Designing an antibody against a NIPSNAP domain protein

The site on this NIPSNAP domain-containing protein from the TACK group poses a mixed chemical problem. Its helices and strands place hydrophobic side chains right beside glutamates, arginines and lysines. A binder has to cover the greasy patches without stranding a charge away from water or pushing it against one of the same sign.

The target sequence: MTVFIVRTYVVKPDKLKEHNEWGKKLVALMKKQPRLFRGAKSMRVLSHKYGGKVGGFTAMWKFDSLADAEQWERGFVEVKESAELRAAFLSLIVPGSYSECIWEPVRTVNRKPKKPYTR

The starting binder, an antibody Fv: VH: EVQLVQSGAEVKKPGESLRISCKGSGYTFTAYSITWVRQMPGKGLEWMGRIYTALSYTNYSPSFQGHVTISADKSISTAYLQWSSLKASDTAMYYCAREYNWLGYGADYWGQGTLVTVSS VL: DIQMTQSPSSLSASVGDRVTITCRASQSILVFLNWYQQKPGKAPKLLIYAANQLQSGVPSRFSGSGSGTDFTLTISSLQPEDFATYYCQQSYSVPFYTFGQGTKVEIK

Backbone model:
Amino acid sequence: MTVFIVRTYVVKPDKLKEHNEWGKKLVALMKKQPRLFRGAKSMRVLSHKYGGKVGGFTAMWKFDSLADAEQWERGFVEVKESAELRAAFLSLIVPGSYSECIWEPVRTVNRKPKKPYTR
Amino acid sequence: EVQLVQSGAEVKKPGESLRISCKGSGYTFTAYSITWVRQMPGKGLEWMGRIYTALSYTNYSPSFQGHVTISADKSISTAYLQWSSLKASDTAMYYCAREYNWLGYGADYWGQGTLVTVSS
Amino acid sequence: DIQMTQSPSSLSASVGDRVTITCRASQSILVFLNWYQQKPGKAPKLLIYAANQLQSGVPSRFSGSGSGTDFTLTISSLQPEDFATYYCQQSYSVPFYTFGQGTKVEIK
Repeated sequence: MTVFIVRTYVVKPDKLKEHNEWGKKLVALMKKQPRLFRGAKSMRVLSHKYGGKVGGFTAMWKFDSLADAEQWERGFVEVKESAELRAAFLSLIVPGSYSECIWEPVRTVNRKPKKPYTR
Repeated sequence: EVQLVQSGAEVKKPGESLRISCKGSGYTFTAYSITWVRQMPGKGLEWMGRIYTALSYTNYSPSFQGHVTISADKSISTAYLQWSSLKASDTAMYYCAREYNWLGYGADYWGQGTLVTVSS
Repeated sequence: DIQMTQSPSSLSASVGDRVTITCRASQSILVFLNWYQQKPGKAPKLLIYAANQLQSGVPSRFSGSGSGTDFTLTISSLQPEDFATYYCQQSYSVPFYTFGQGTKVEIK
């Protein structure tokens, strides 16, 4: 069953530039060592433009199963290369602003479109 | 607000089983880990293990691996610490605590503790 | 295992004194070091996380410093309510964390 790990946090007001650099380092690690992200199908990071939390961000990670989500979390957090990213992240966000949820798609409304046979 | 409420004190004999509980309220239980900490009488804090409540994934200190089981029931926002066969050396105060998953922020809210006394 | 060694094991100080407690890790833990305060009969309370980040609601007389293997908790002006035992904890090793053995601070 498809699941999403959804992480929401607030970046300290004067740390937005550093947060952007942190994101570039994360993407670079994903390219350099893709084995650390095995199990993750996709990732998307959204800033809260209107509504949500002022200075807020939401990261959505997609997985084919809870087991894949667990594999990804274990693999990422247990390696030295991720520790520097985790340490930097701790310094960038407002304390207590971090939350994490696991969501699943509502099957009755989130179906893959059928291939059109009249295109 | 955020509270962790533990089950009451226990007096047991060696060889008996036991499960103690930690109920979280005032926050989304599955958004945080629950960590268990032992404190033997007059001694320091010992990190026992953690459960990632949403995934039910557990980590154990080597000293406790195979000796205790950590579990959770997400439907009632409750984590458990259990022994299949208690020893006299299990006499201690046991705390549960909430922490963010893998971020290393430390444990920001703690239960009141459960005193377990194991005596023949 | 990452061993955490605190120094001293106990100390006595007067109100107003500057108190320092040290914690040494058996290997580099970057900045993954937390400090807790525990008063008799109470659960521990988080003071400092990530080596030097003050937890919300903690008085500014508490501060933390260090990275790698050597860390320090400082109380700039000791108050009567600071009589407690202090623990460091590494949160670097995901499989399991470890506490230091504790430092008891007594008011003269």

Every structure and outcome here is a computational prediction, and none has been measured. Binder residues carry H: for the heavy chain or L: for the light chain, numbered sequentially along each, while target residues have no prefix. In each round a script mutates the parent sequence, meaning the best design so far.

At the start, CDR-H3 lies among R7, V77, F89 and Y98, and CDR-H2 reaches E70, R74 and I102. The light chain covers the helical stretch from A83 to L90.

Round 1. Introduced into the binder, H:Y57Q/L:L30W gives a predicted affinity that is severely compromised. In the parent, H:Y57 in CDR-H2 rests against E70 and R74, and L:L30 in CDR-L1 against A83 and E84. The variant has no reliable pose to inspect. Glutamine gives up a broad aromatic face and tryptophan may be too bulky for the leucine's place, but either could be responsible.

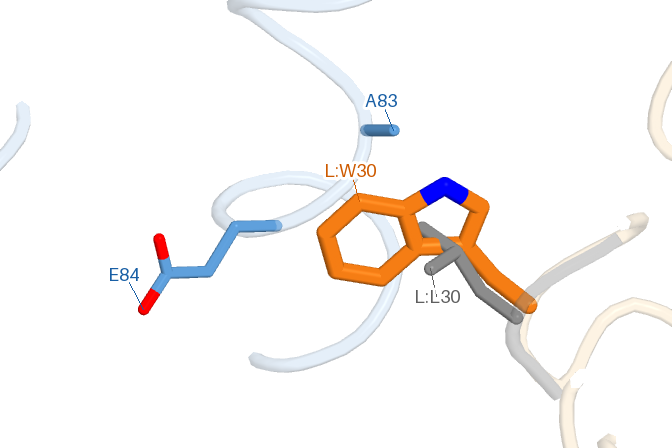
L:L30W beside A83 and E84, with the old side chain in gray, the new one in orange and target residues in blue. The close-ups each come from a single predicted structure, whose polar contacts are dashed; the discussion ignores those that don't recur across predictions.

Round 2. For this binder, H:L103P is predicted to help binding. The leucine in CDR-H3 lies against F89 and Y98, whereas the proline meets V77. Neighboring H:W102 leaves E73 and V77, and H:L55 leaves E70. Meanwhile H:Y52 gains contact with E73 and a hydrogen bond to E100, and H:Y57 a hydrogen bond to E78. Proline restricts the backbone, so it may hold the loop in a shape that seats CDR-H2 better. This variant becomes the parent sequence.

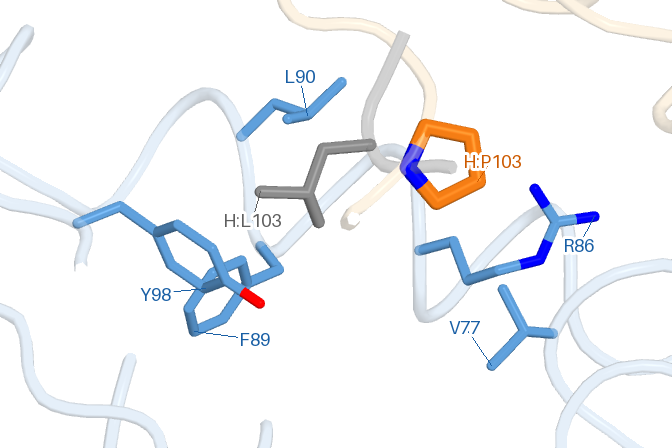
H:L103P with V77, R86, F89, L90 and Y98.

Round 3. The H:R50Q/H:L55I variant's affinity is estimated to be far lower than that of the parent sequence. In the parent's CDR-H2, H:R50 forms a salt bridge with E78 and H:L55 touches I102. No dependable pose emerges for the variant. Neutral glutamine cannot replace the charge pairing, a plausible cause, though isoleucine's branching near the backbone may also fit poorly.

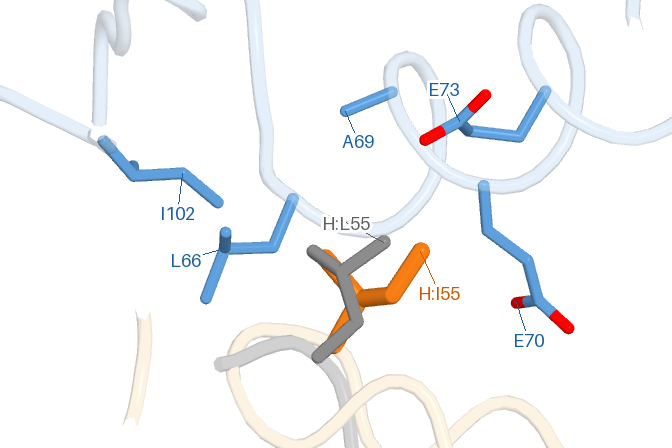
H:L55I with L66, A69, E70, E73 and I102.

Round 4. H:L55F leaves the predicted affinity essentially conserved. The phenyl ring keeps the leucine's contact with I102 and extends to L66, A69, E70 and E73. However, H:A54 loses I102 and H:Y52 loses its hydrogen bond to E100. There appears to be room for a larger hydrophobe, with the extra coverage offset by disturbed neighbors. The parent stays.

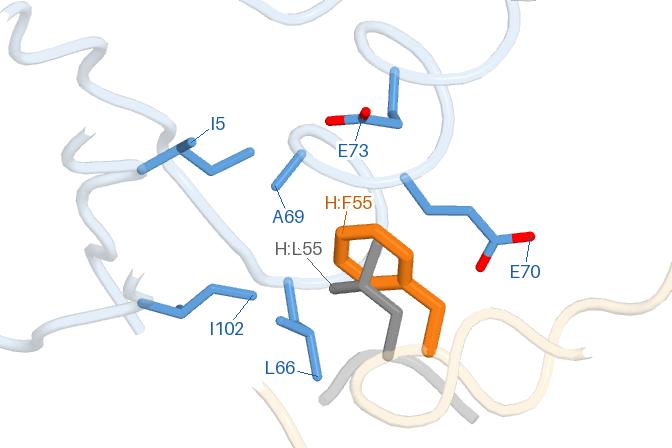
H:L55F among I5, L66, A69, E70, E73 and I102.

Round 5. H:P103T is expected to hinder binding. Threonine trades the proline's V77 contact for L90 and Y98. H:N59 gains a hydrogen bond to E78 and H:W102 a backbone hydrogen bond to R86, but the H:Y52 bond to E100 goes, as do the contacts of H:Y105 with I93 and L:V31 with A87. Both leucine and threonine reach toward Y98 and fare worse than proline, which suggests that loop shape matters more here than side-chain reach.

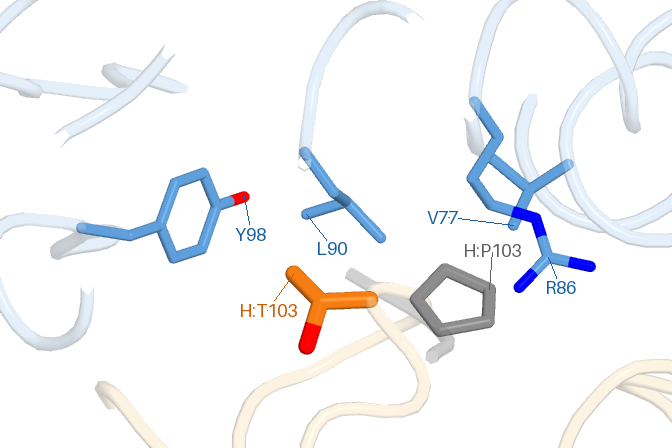
H:P103T with V77, R86, L90 and Y98.

Round 6. The estimated affinity of H:G104S/L:P95F falls far below the parent's. Serine in CDR-H3 only grazes L90, as the glycine does. In CDR-L3, phenylalanine spreads across R74, V77 and E78, where proline just brushes E78. Yet H:P103 moves from V77 to F89 and L90, and both H:Y57 and L:V94 lose their interactions with E78. Glycine and proline often set the shape of a loop, so replacing either could cost more than the new contacts return.

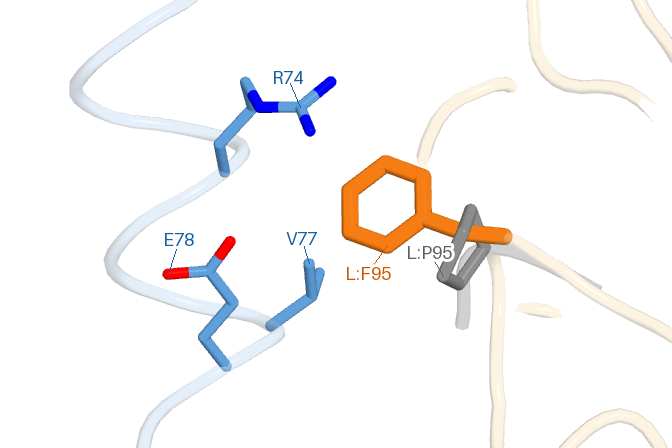
L:P95F beside R74, V77 and E78.

Round 7. With L:Q53R, the modelled affinity is badly compromised. The glutamine in CDR-L2 hydrogen bonds to K12, while arginine puts a positive charge close to that lysine. The H:Y52 bond to E100 also disappears, along with the contacts to I93 and A87 made by H:Y105 and L:V31. The likely explanation is that repulsion replaces a good polar pairing and unsettles the wider interface.

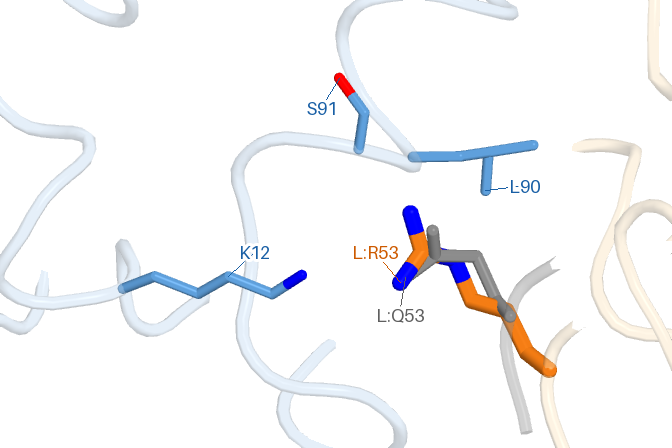
L:Q53R near K12, L90 and S91.

Round 8. H:Y100F/H:W102K is predicted to hinder binding severely. Phenylalanine keeps the tyrosine's contact with Y98. The larger change is at H:W102, whose indole nestles among R7, F76, R86, F89 and Y98. Lysine retains only R7 and Y98 and brings its charge close to the arginine, while H:Y52 loses E73 and E100. Lost hydrophobic contact and repulsion make the lysine the main suspect, although neither mutation is tested alone.

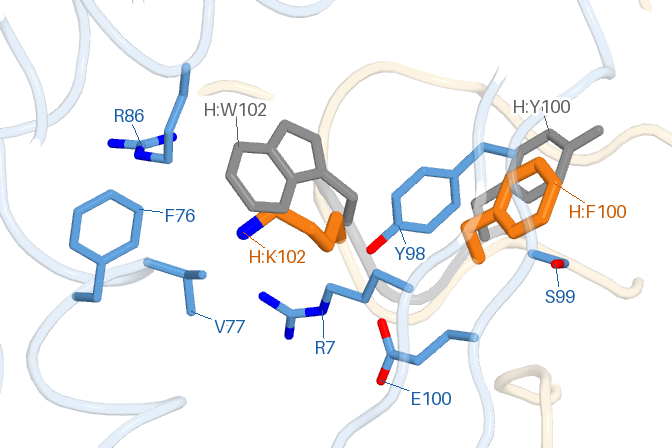
H:W102K and H:Y100F with R7, F76, V77, R86, Y98 and E100.

Round 9. The H:N101H variant's affinity is estimated to be close to that of the parent sequence. The asparagine in CDR-H3 both leans on E100 and hydrogen bonds to it. Histidine keeps the contact without the bond, and H:L55 regains E70. That particular hydrogen bond seems dispensable when another side chain fills the space. The parent is retained.

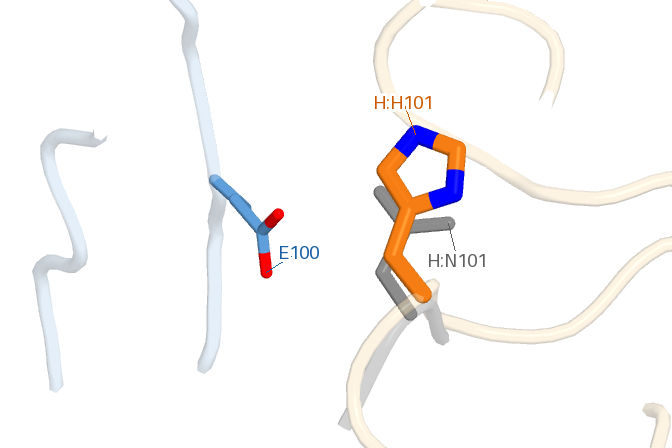
H:N101H next to E100.

Round 10. Introducing H:N101G gives a predicted affinity that is sharply reduced. Glycine has no side chain to take over the asparagine's interactions with E100, and the variant cannot be placed on the target with confidence. Since histidine is tolerated, the cause is probably an empty space, a floppier CDR-H3 or both, more than the missing hydrogen bond.

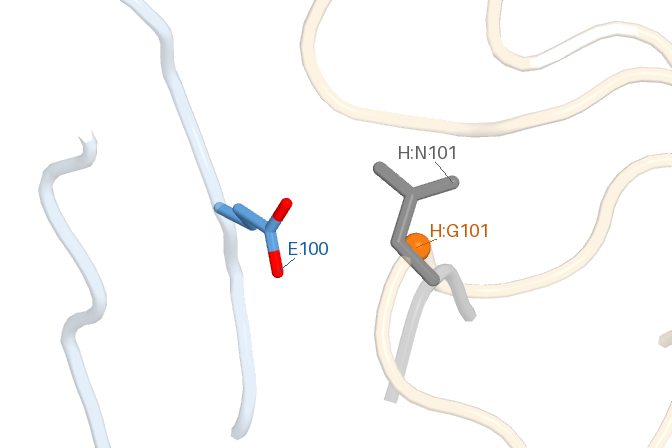
H:N101G next to E100.

Round 11. For this binder, H:L55E/H:Y105E hinders binding in the model. The pose shifts: H:E55 leaves the leucine's partner I102, touches A67 and makes a backbone hydrogen bond to E70. H:E105 only skims Y98, where the tyrosine covers L90 and I93. H:Y52 slides from E73 and E100 over to E70 and R74. Both mutations put a carboxylate where a hydrophobic surface meets the target, and the new contacts apparently fail to compensate.

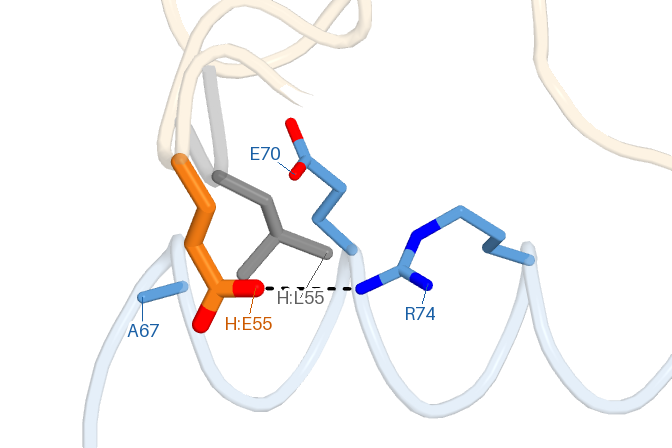
H:L55E with A67, E70 and R74, the old binder laid onto the new pose.

Round 12. The affinity computed for H:N59D is much lower than the parent's. The asparagine in CDR-H2 sits at the edge of E78, and aspartate makes no consistent target contact. H:Y57 loses its bond to E78, and H:Y52 loses E73 and E100. The two side chains are nearly the same shape, so an added negative charge near E78 is the likely problem. Even a marginal contact position can be sensitive to charge.

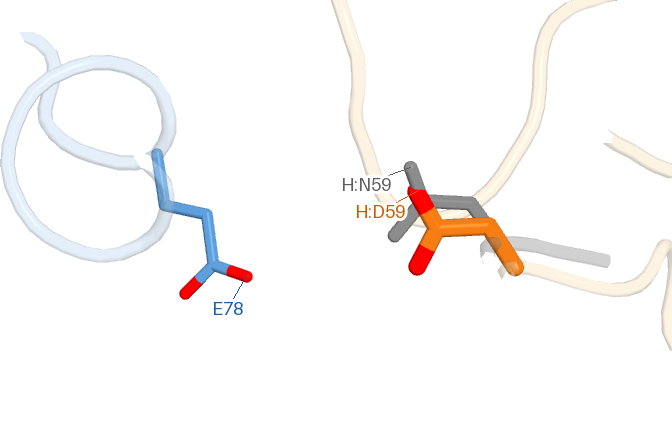
H:N59D near E78.

Round 13. H:Y105R/L:F32Y leaves the predicted affinity heavily compromised. In the parent, H:Y105 covers L90 and I93, and L:F32 in CDR-L1 spans A83, R86, A87 and L90. The variant yields no trustworthy pose. Both mutations add polarity against a largely hydrophobic stretch, and arginine also adds charge, but their effects cannot be separated.

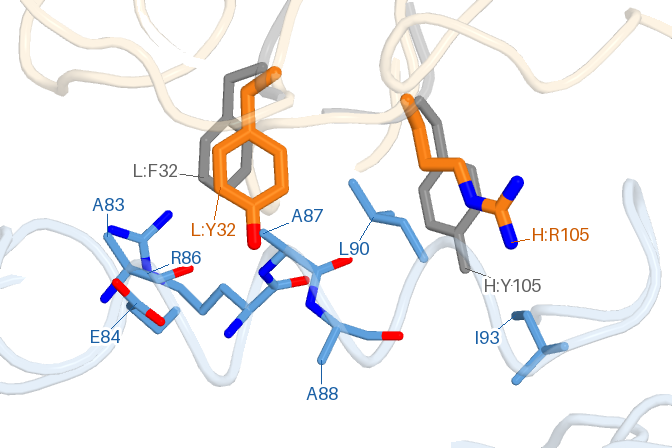
L:F32Y and H:Y105R with A83, R86, A87, L90 and I93, the variant laid onto the earlier design's pose.

Round 14. L:L30N/L:V94H is expected to hinder binding greatly. Asparagine gives up the leucine's hold on A83 and E84, making only glancing contact with E84 and A87. In CDR-L3, histidine loses the valine's contact with E78 and scarcely reaches V77. The L:Q53 bond to K12 goes too. These positions seem to prefer aliphatic side chains, which can lie along a glutamate's carbon stem, though the pair is only tested together.

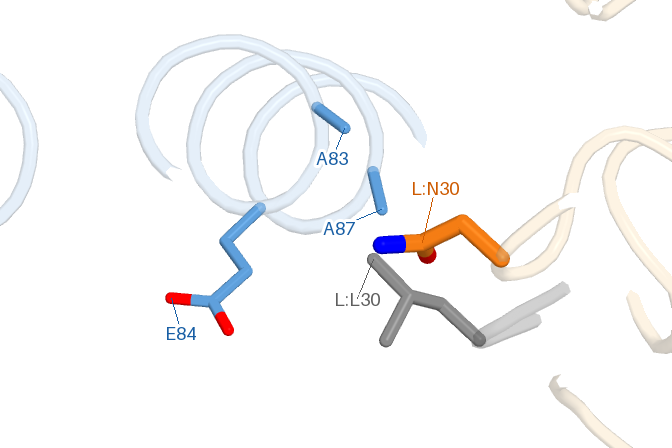
L:L30N beside A83, E84 and A87.

Round 15. The H:G104I/L:F32G variant is estimated to bind far more weakly than the parent sequence. H:G104 lies at the fringe of L90, which L:F32 covers along with A83, R86 and A87. No convincing pose is found. Isoleucine may crowd or distort CDR-H3, while glycine strips away the whole ring from CDR-L1, and either could explain the result.

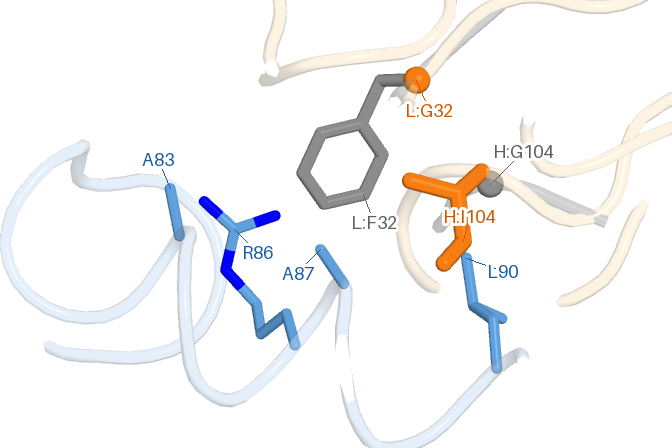
L:F32G and H:G104I with A83, R86, A87 and L90, the variant laid onto the earlier design's pose.

Round 16. Introduced into the binder, H:Y52R/L:F32L gives a predicted affinity that is improved. The tyrosine's hydrogen bonds to E73 and E100 become salt bridges from arginine, despite the like charge of R7 nearby. H:R50 also pairs with E73, and H:W102 bonds to the R86 backbone. Leucine keeps only A87 from the phenylalanine's footprint, and the contacts of H:A54, H:Y105 and L:V31 with I102, I93 and A87, respectively, lapse. The salt bridges plausibly outweigh these losses, but neither mutation is isolated. Both enter the parent sequence.

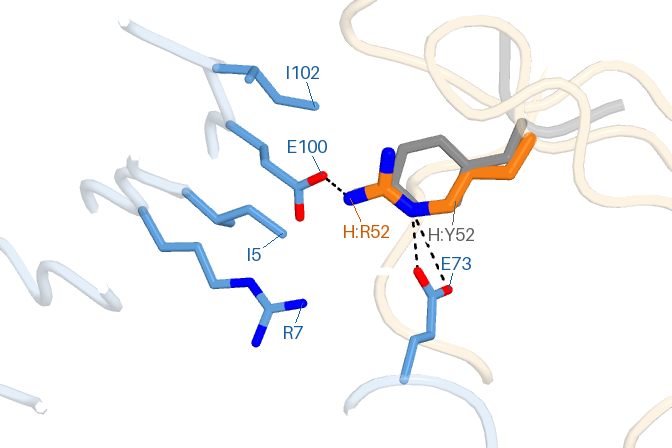
H:Y52R among I5, R7, E73, E100 and I102.

Round 17. H:A31S/L:V94L is predicted to help binding. The alanine in CDR-H1 hardly reaches E100, whereas serine hydrogen bonds to its backbone. Leucine keeps the valine's contacts with V77 and E78 and adds a backbone-to-backbone hydrogen bond with V77. H:L55 gains A69, H:Y57 gains V77 and H:P103 gains R86, although H:R50 loses its bridge to E73. Each mutation adds a hydrogen bond without adding charge, so both may contribute, and both are carried forward.

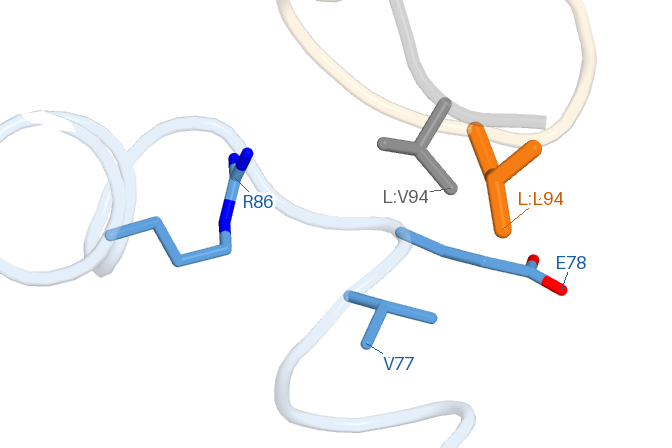
L:V94L with V77, E78 and R86.

The best design overall carries H:A31S/H:Y52R/H:L103P/L:F32L/L:V94L. It is predicted to bind far better than the starting antibody, with a confidently modelled interface.

Its sequence: VH: EVQLVQSGAEVKKPGESLRISCKGSGYTFTSYSITWVRQMPGKGLEWMGRIRTALSYTNYSPSFQGHVTISADKSISTAYLQWSSLKASDTAMYYCAREYNWPGYGADYWGQGTLVTVSS VL: DIQMTQSPSSLSASVGDRVTITCRASQSILVLLNWYQQKPGKAPKLLIYAANQLQSGVPSRFSGSGSGTDFTLTISSLQPEDFATYYCQQSYSLPFYTFGQGTKVEIK

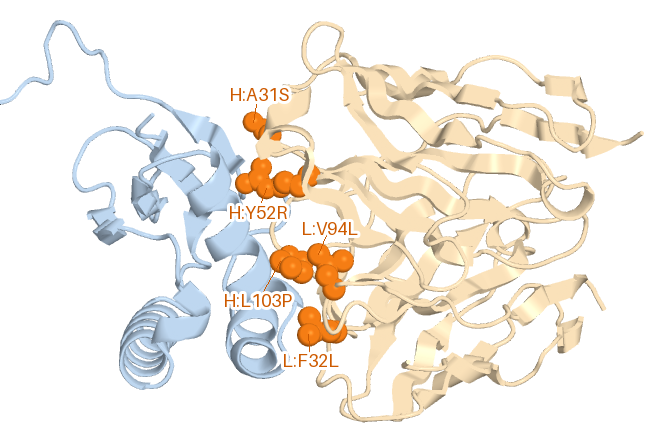
The final complex, with the target in pale blue, the binder in pale orange and side chains that differ from the start as orange spheres.

So what does this target want? The predictions favor a large aromatic anchor at H:W102, lodged among R7, W22, F76, R86, F89, L90 and Y98, with proline beside it at H:P103. Around this core they favor aromatic faces at H:Y57 and H:Y105, leucine or phenylalanine at H:55, and aliphatic side chains at L:L30, L:L32 and L:L94 along the target's helical surface. Most of these preferences come from paired mutations, so they are less certain than those at H:103 and H:55.

For the polar groups, the predictions favor arginine at H:52 between E73 and E100, and neutral hydrogen-bonding partners elsewhere: H:S31 for the E100 backbone, H:N59 for E78 and L:Q53 for K12. H:101 needs a side chain against E100, with asparagine or histidine serving about equally.

They disfavor negative charge near E78, positive charge facing K12, and charged replacements for the hydrophobic contacts, including lysine in the anchor position beside R7. Variants that replace H:R50, H:G104 or L:P95 also fare poorly, though always alongside another mutation, so those residues are safest left alone.